The target is a helix-turn-helix transcriptional regulator from Eubacteriales.

Target sequence: MQSYERKQGRQMPQFVQTEQQRELIESLVRELPLYRKKMHMSQAELGDAIGKSRQKISEMERGAAPLGWDTYLAILMVLGAHGVLEPRGRDAERLAATGKLIGGRIRL

Starting nanobody, numbered sequentially along the chain: DVQLQESGGGLVQAGGSLRLSCAASGSSISKYFIGWWRQAPGKEREFVARISPSGSILLADSVKGRFTISIDSAENTLALQMNRLKPEDTAVYYCFALKGGLYWGQGTQVTVSS

A model of the two together, with the target as the first chain:
Amino acid sequence: MQSYERKQGRQMPQFVQTEQQRELIESLVRELPLYRKKMHMSQAELGDAIGKSRQKISEMERGAAPLGWDTYLAILMVLGAHGVLEPRGRDAERLAATGKLIGGRIRL
Amino acid sequence: DVQLQESGGGLVQAGGSLRLSCAASGSSISKYFIGWWRQAPGKEREFVARISPSGSILLADSVKGRFTISIDSAENTLALQMNRLKPEDTAVYYCFALKGGLYWGQGTQVTVSS
């Protein structure tokens, strides 16, 4: 099973987001507290997993700070590694749409 | 980067026990979310269990009460103690580690006969 380790571009943030990226990000952010509950993760722990502070995670969940595309992809990796992404429905659609935007398939 | 190697798989009768081990090298295991996935032939991969860097444990419902996950920091190893095994536990078991990136072992086969 190949993990999603393919480089998704550079480490620097994408300063310009497409409307499709924004829609995917907003969809994920709405459900992020539920996903954290399913994973038994605090905001601090999610931050540790993706290299962000607890405060930054809290701000993003409240809509007080933007969530960048690289951070979105890192969060998807964490969700996939924990098996909380359903193989059908909204989760599968999000994964497929994300794969199309990065020019490859996400396999978690 | 961390490299992972599973061991301890084998053939066991239903109702029996088996202990899997995952040896990590290149980094301390305690820095990672670390755990197990499994895949039976012809089926989708299935999350089994994970320990967070803070020690928080998450187990899949299908293995609660039967499987125990633990870390030995001195040996830099992750263990999965599997008790009361059932034929449906037959799968290749993969160790994973997560921190910034996601790393996988090559897997170890567990076969539970009736």

All structures and binding changes here come from a computational model that scores predicted interfaces; none is measured.

## Step 1: I34M

Problem: What happens when I34M replaces a branched side chain in the binder's CDR1 with flexible methionine?

Solution: The variant ranks higher than the start and becomes the baseline. Neither residue makes a steady contact with the target, so the contacts do not explain the gain.

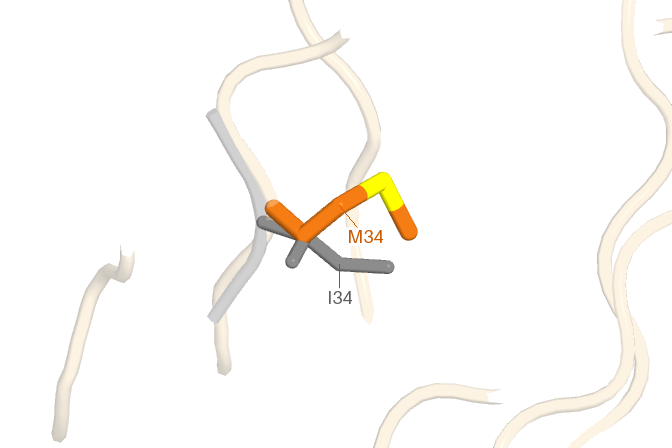
I34M, with the old side chain gray and the new one orange; target residues, blue in other close-ups, are too distant to appear. In every panel, a dashed line is a polar contact in that particular model; a bond that most other predictions lack is treated as absent in the text.

## Step 2: F33E+L98V

Problem: How does the binder fare with F33E+L98V, an acid in CDR1 and a shorter side chain in CDR3?

Solution: It is far inferior by the score, and the baseline stays. Binder F33 rests against target M41, E45 and A49, and binder L98 against target M77 and V78. The variant cannot be placed reliably. A glutamate near target E45 may be repelled, though the valine could also contribute.

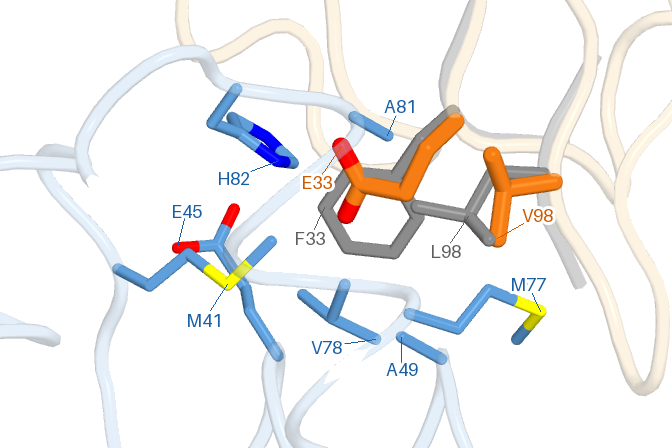
F33E+L98V overlaid on the baseline pose, with target M41, E45, A49, M77 and V78.

## Step 3: S54A

Problem: Does it matter if S54A removes a hydroxyl from CDR2?

Solution: The change is predicted to be neutral and is not kept. Binder S54 hydrogen-bonds to target E45, which alanine only grazes. That bond appears to be dispensable.

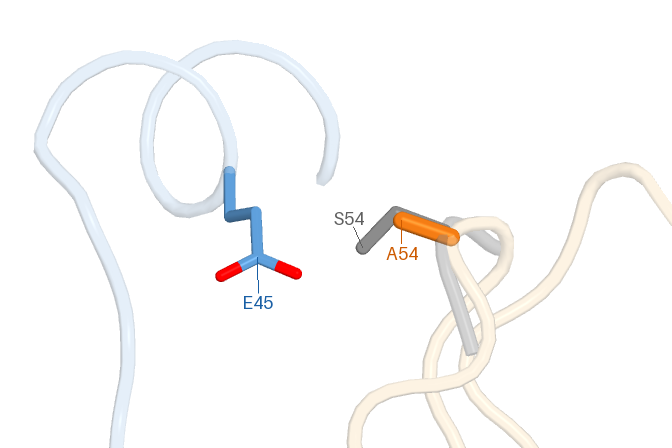
S54A beside target E45.

## Step 4: F33Y+K99T

Problem: What comes of F33Y+K99T, which adds a hydroxyl in CDR1 and removes a positive charge from CDR3?

Solution: The pair is predicted to diminish binding sharply and is dropped. In the baseline, binder F33 covers target M41, E45 and A49, while binder K99 forms a salt bridge with target D48 and hydrogen-bonds to its backbone. No dependable pose emerges for the variant. Either the lost charge pairing or the more polar ring could be responsible.

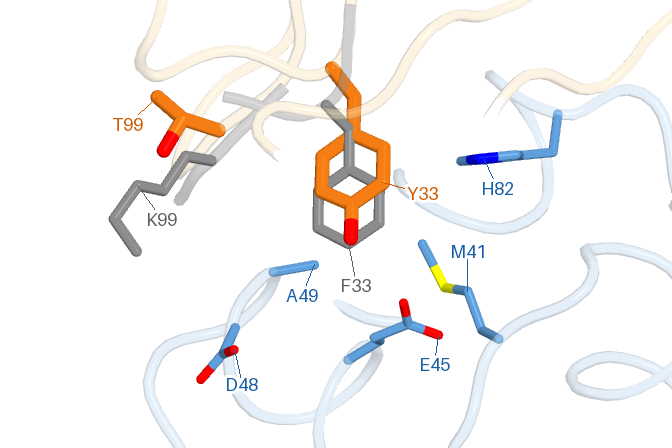
F33Y+K99T with target M41, E45, D48, A49 and H82.

## Step 5: S56N+G100T

Problem: Where does S56N+G100T rank, with an amide in CDR2 and a small branched side chain in CDR3?

Solution: It ranks higher, and both changes enter the baseline. Binder position 56 trades a hydrogen bond to the backbone of target H40 for one to target E45. Binder T100 keeps glycine's backbone bond to target A49 and also leans on target I50. Either new contact could help, but this step cannot separate them.

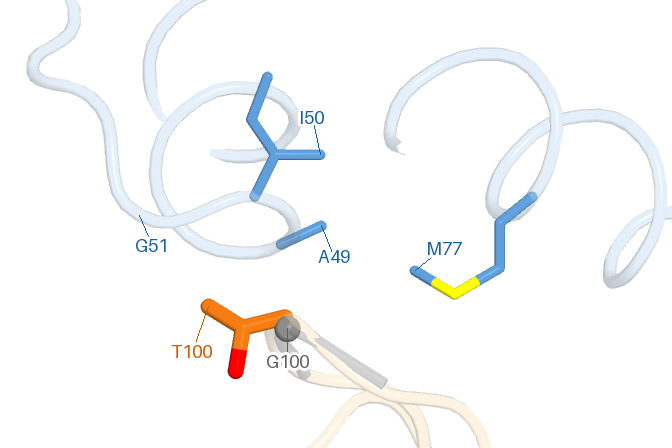
G100T with target A49, I50, G51 and M77.

## Step 6: R50S+K99L

Problem: What is the effect of R50S+K99L, which removes positive charges from CDR2 and CDR3?

Solution: It is predicted to be strongly deleterious, so the baseline stands. Binder R50 hydrogen-bonds to the backbone of target M39 and to target H82, and also lies against that histidine. Serine is probably too short to do the same, and leucine cannot replace the salt bridge from binder K99 to target D48. The variant's placement is uncertain, and either loss may matter.

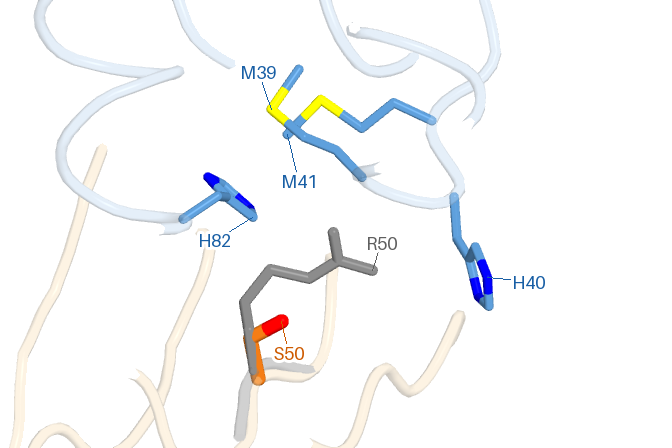
R50S laid onto the baseline pose, near target M39, H40, M41 and H82.

## Step 7: R50V+P53L

Problem: How does CDR2 respond to the aliphatic side chains of R50V+P53L?

Solution: The design ranks far lower and is set aside. The model finds no convincing arrangement for it. Valine cannot make arginine's hydrogen bonds to target M39 and H82, which suggests a cause shared with step 6. However, binder P53, which only brushes target D48, may matter for the loop's shape.

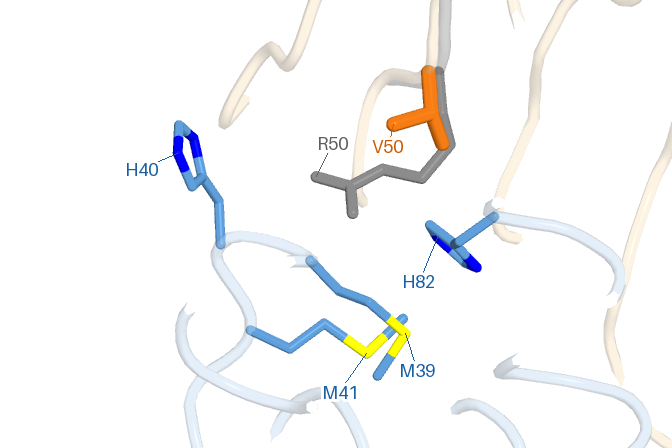
R50V superimposed on the baseline pose, with target M39, H40, M41 and H82.

## Step 8: F33L+L58R

Problem: What if F33L+L58R removes a ring from CDR1 and adds a charge to CDR2?

Solution: Predicted binding is greatly diminished, and neither change is kept. In the baseline, binder L58 sits against target M39 and H40, and binder F33 against target M41, E45 and A49. The variant has no trustworthy pose. Leucine may cover less than the ring does, or arginine may suit its packing site poorly.

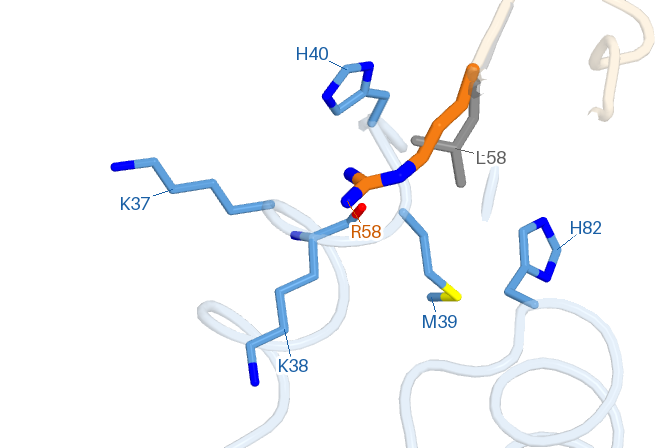
L58R overlaid on the baseline pose, near target K37, K38, M39, H40 and H82.

## Step 9: F33M+S52G

Problem: How do the more flexible residues of F33M+S52G, in CDR1 and CDR2, compare?

Solution: They are far inferior by the score and are discarded. The changes remove the flat ring over target M41, E45 and A49, along with the binder S52 hydroxyl that bonds to target E45. The resulting complex is uncertain. Every F33 replacement tried fares badly, which points to the phenylalanine, although each comes with a second change.

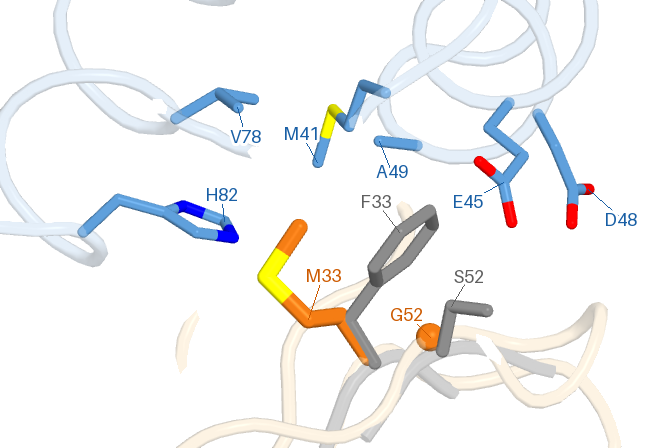
F33M+S52G laid onto the baseline pose, with target M41, E45, A49 and H82.

## Step 10: S52E

Problem: What does S52E, a longer and acidic side chain in CDR2, do alone?

Solution: It ranks far lower, leaving the baseline as it is. Serine hydrogen-bonds to target E45, whereas the glutamate variant cannot be positioned with confidence. Repulsion between the acids is a plausible reason, as is crowding.

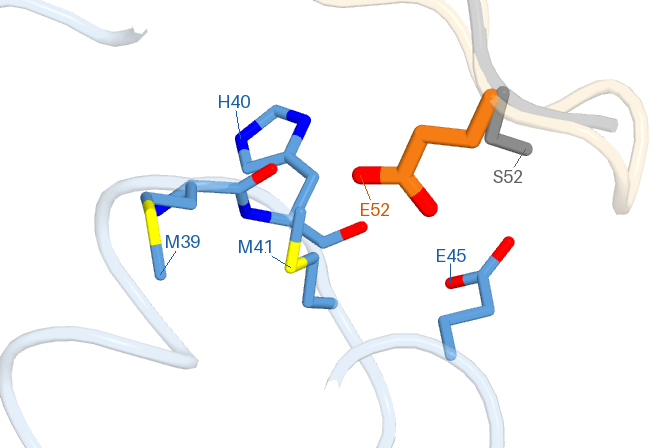
S52E superimposed on the baseline pose, beside target M39, H40, M41 and E45.

## Step 11: L98N+T100G

Problem: What follows when L98N+T100G puts an amide into CDR3 and restores the loop's original glycine?

Solution: The pair is predicted to boost binding and becomes the baseline. Binder L98 lies against target M77 and V78; N98 instead nestles against target A49 and hydrogen-bonds to its backbone and to target H82. Binder G100 gives up threonine's contact with target I50, but bonds backbone to backbone with target D48 as well as A49.

Elsewhere, binder F33, F47 and N56 gain packing against target H82, G83 and H40, respectively. Binder W37 loses contact with target G83, and binder S52 and N56 lose their bonds to target E45. The new contacts seem to outweigh these losses, though neither change can take sole credit.

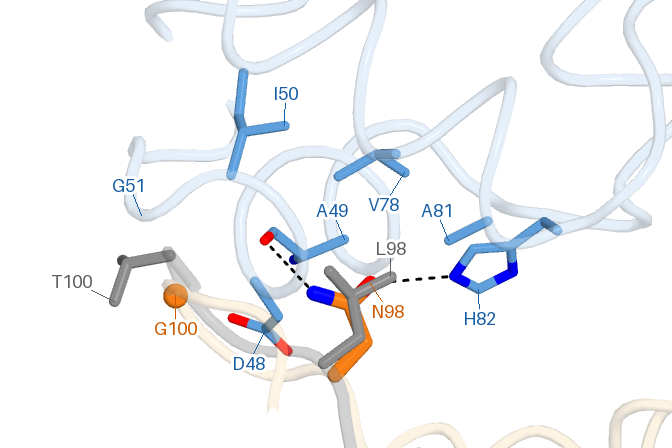
L98N+T100G with target D48, A49, I50, V78 and H82.

## Step 12: S30R

Problem: Does S30R, a positive charge in CDR1, make a difference?

Solution: It ranks about level with the baseline and is not adopted. Neither side chain engages the target steadily, which probably explains the indifference.

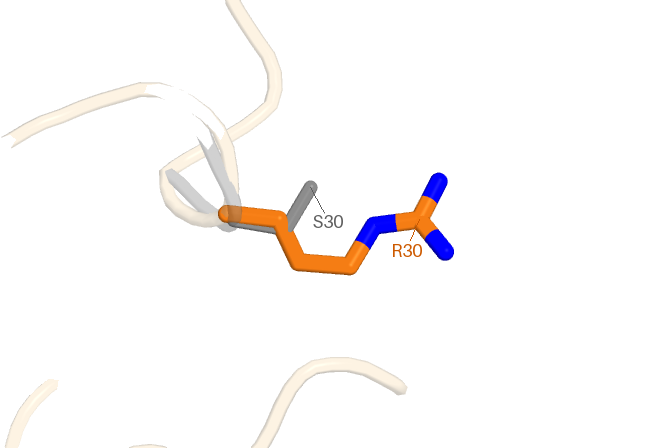
S30R, with no target residue near enough to draw.

## Step 13: L58F+G100L

Problem: How does the added bulk of L58F+G100L play out in CDR2 and CDR3?

Solution: It is predicted to be highly deleterious, and the baseline holds. Binder F58 meets target V84 in place of M39 and H40, and binder F96 loses its contact with target A81. Binder L100 retains the backbone bonds to target D48 and A49. The displaced packing is a likely cause, but a cost from L100 cannot be excluded.

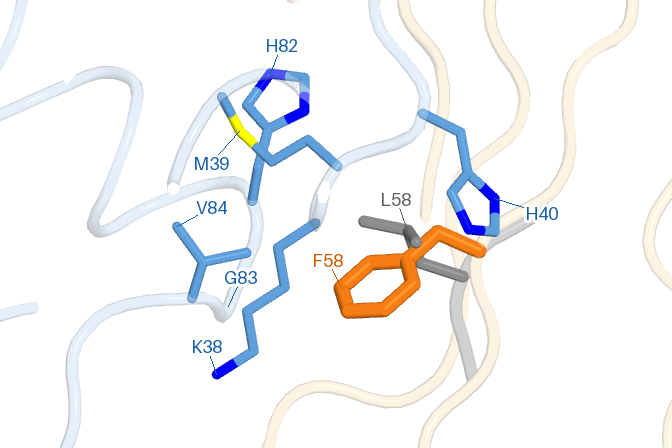
L58F with target M39, H40, H82, G83 and V84.

## Step 14: L102T

Problem: What happens when L102T makes a CDR3 side chain smaller and more polar?

Solution: The variant is inferior by the score, so leucine stays. Binder L102 fits against target M77 and A81, while threonine hardly reaches A81. This nonpolar patch appears to favor the longer hydrophobic side chain.

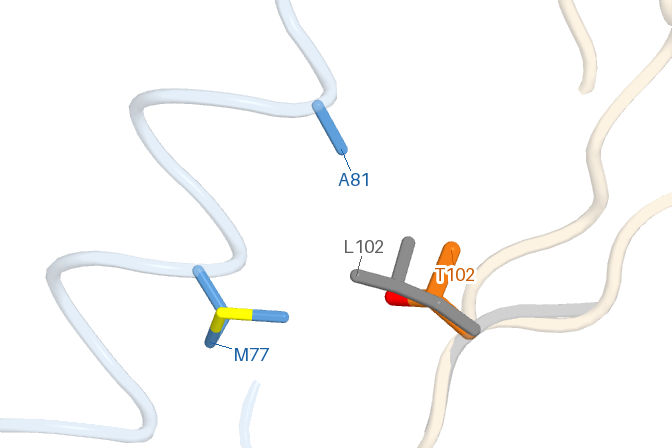
L102T beside target M77 and A81.

## Step 15: S52A

Problem: How does S52A, which takes a hydroxyl from CDR2, compare?

Solution: Predicted binding is essentially unchanged, and serine stays. Binder S52 has lacked its bond to target E45 since step 11, and both serine and alanine only skim that residue. Together with step 10, this suggests that staying small and uncharged matters more here than the hydroxyl.

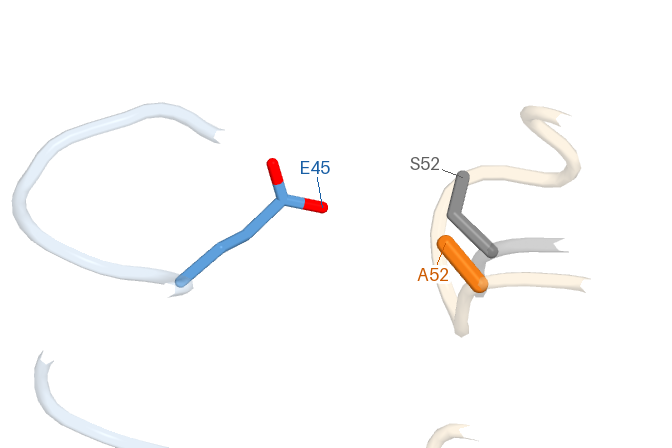
S52A near target E45.

## Step 16: I57L+G101M

Problem: What results from I57L+G101M, an isomer swap in CDR2 and a new side chain in CDR3?

Solution: The pair is predicted to be neutral and is not carried forward. Before and after, binder positions 57 and 101 make only glancing contact with target H40 and A49, respectively. Binder R45 gains packing against target R107, with no evident net benefit.

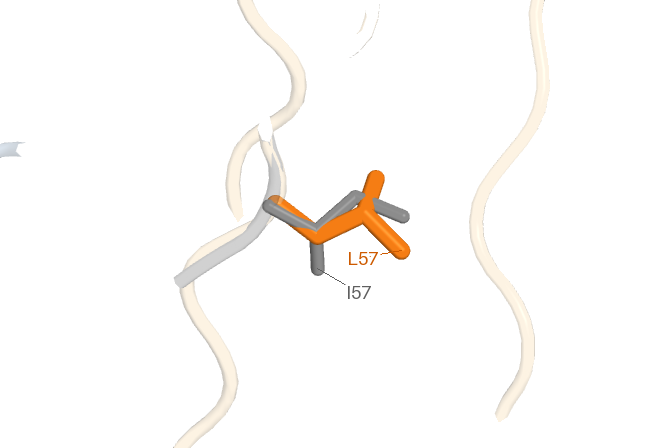
I57L, with no target residue close enough to show.

## Step 17: S54T

Problem: Does the extra methyl group of S54T in CDR2 shift the ranking?

Solution: The design ranks about the same, and the baseline remains. Threonine preserves serine's hydrogen bond to target E45. Since alanine is also neutral, this position seems to accept various small side chains.

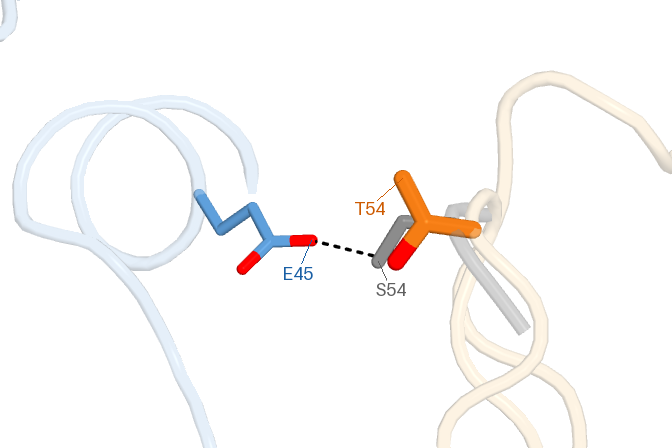
S54T beside target E45.

## The resulting design

The best design is the baseline from step 11, which carries I34M+S56N+L98N. It ranks far higher than the start, and its interface is predicted with confidence.

Final sequence: DVQLQESGGGLVQAGGSLRLSCAASGSSISKYFMGWWRQAPGKEREFVARISPSGNILLADSVKGRFTISIDSAENTLALQMNRLKPEDTAVYYCFANKGGLYWGQGTQVTVSS

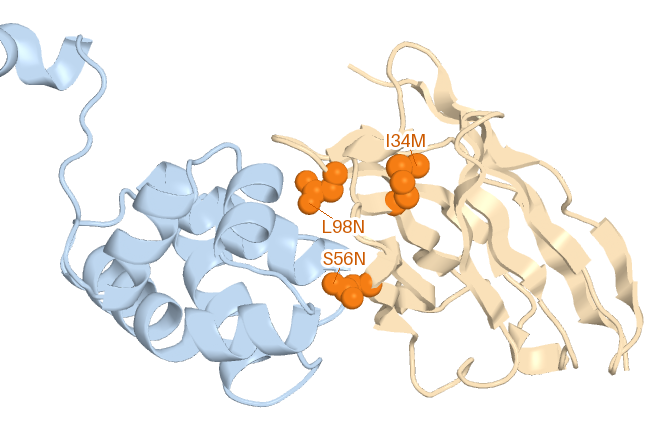
The final complex, with the target pale blue, the binder pale orange and side chains that differ from the start as orange spheres.

## What this target wants

The predictions favor a binder that surrounds target A81 and H82 and hydrogen-bonds to exposed target backbone. Binder F33 spans target M41, E45, A49 and H82, while binder R50 links target M39 to H82. Both look worth keeping, as does binder K99, though all were changed only in pairs. The framework aromatics W37 and F47, never varied, meet target A81 and H82, respectively.

The favored design has leucine at binder 58, against target M39 and H40, and at binder 102, against target M77 and A81. Its polar contacts include binder N56 to the backbone of target H40, binder N98 to target A49 and H82, and binder G100 to the backbone of target D48 and A49. Methionine is preferred to isoleucine at binder 34, for reasons the contacts do not reveal.

Binder positions 30, 54, 57 and 101 tolerate the changes tried, and 52 accepts alanine. The predictions argue against glutamate at 52, threonine at 102, and enlarging 58 and 100 together.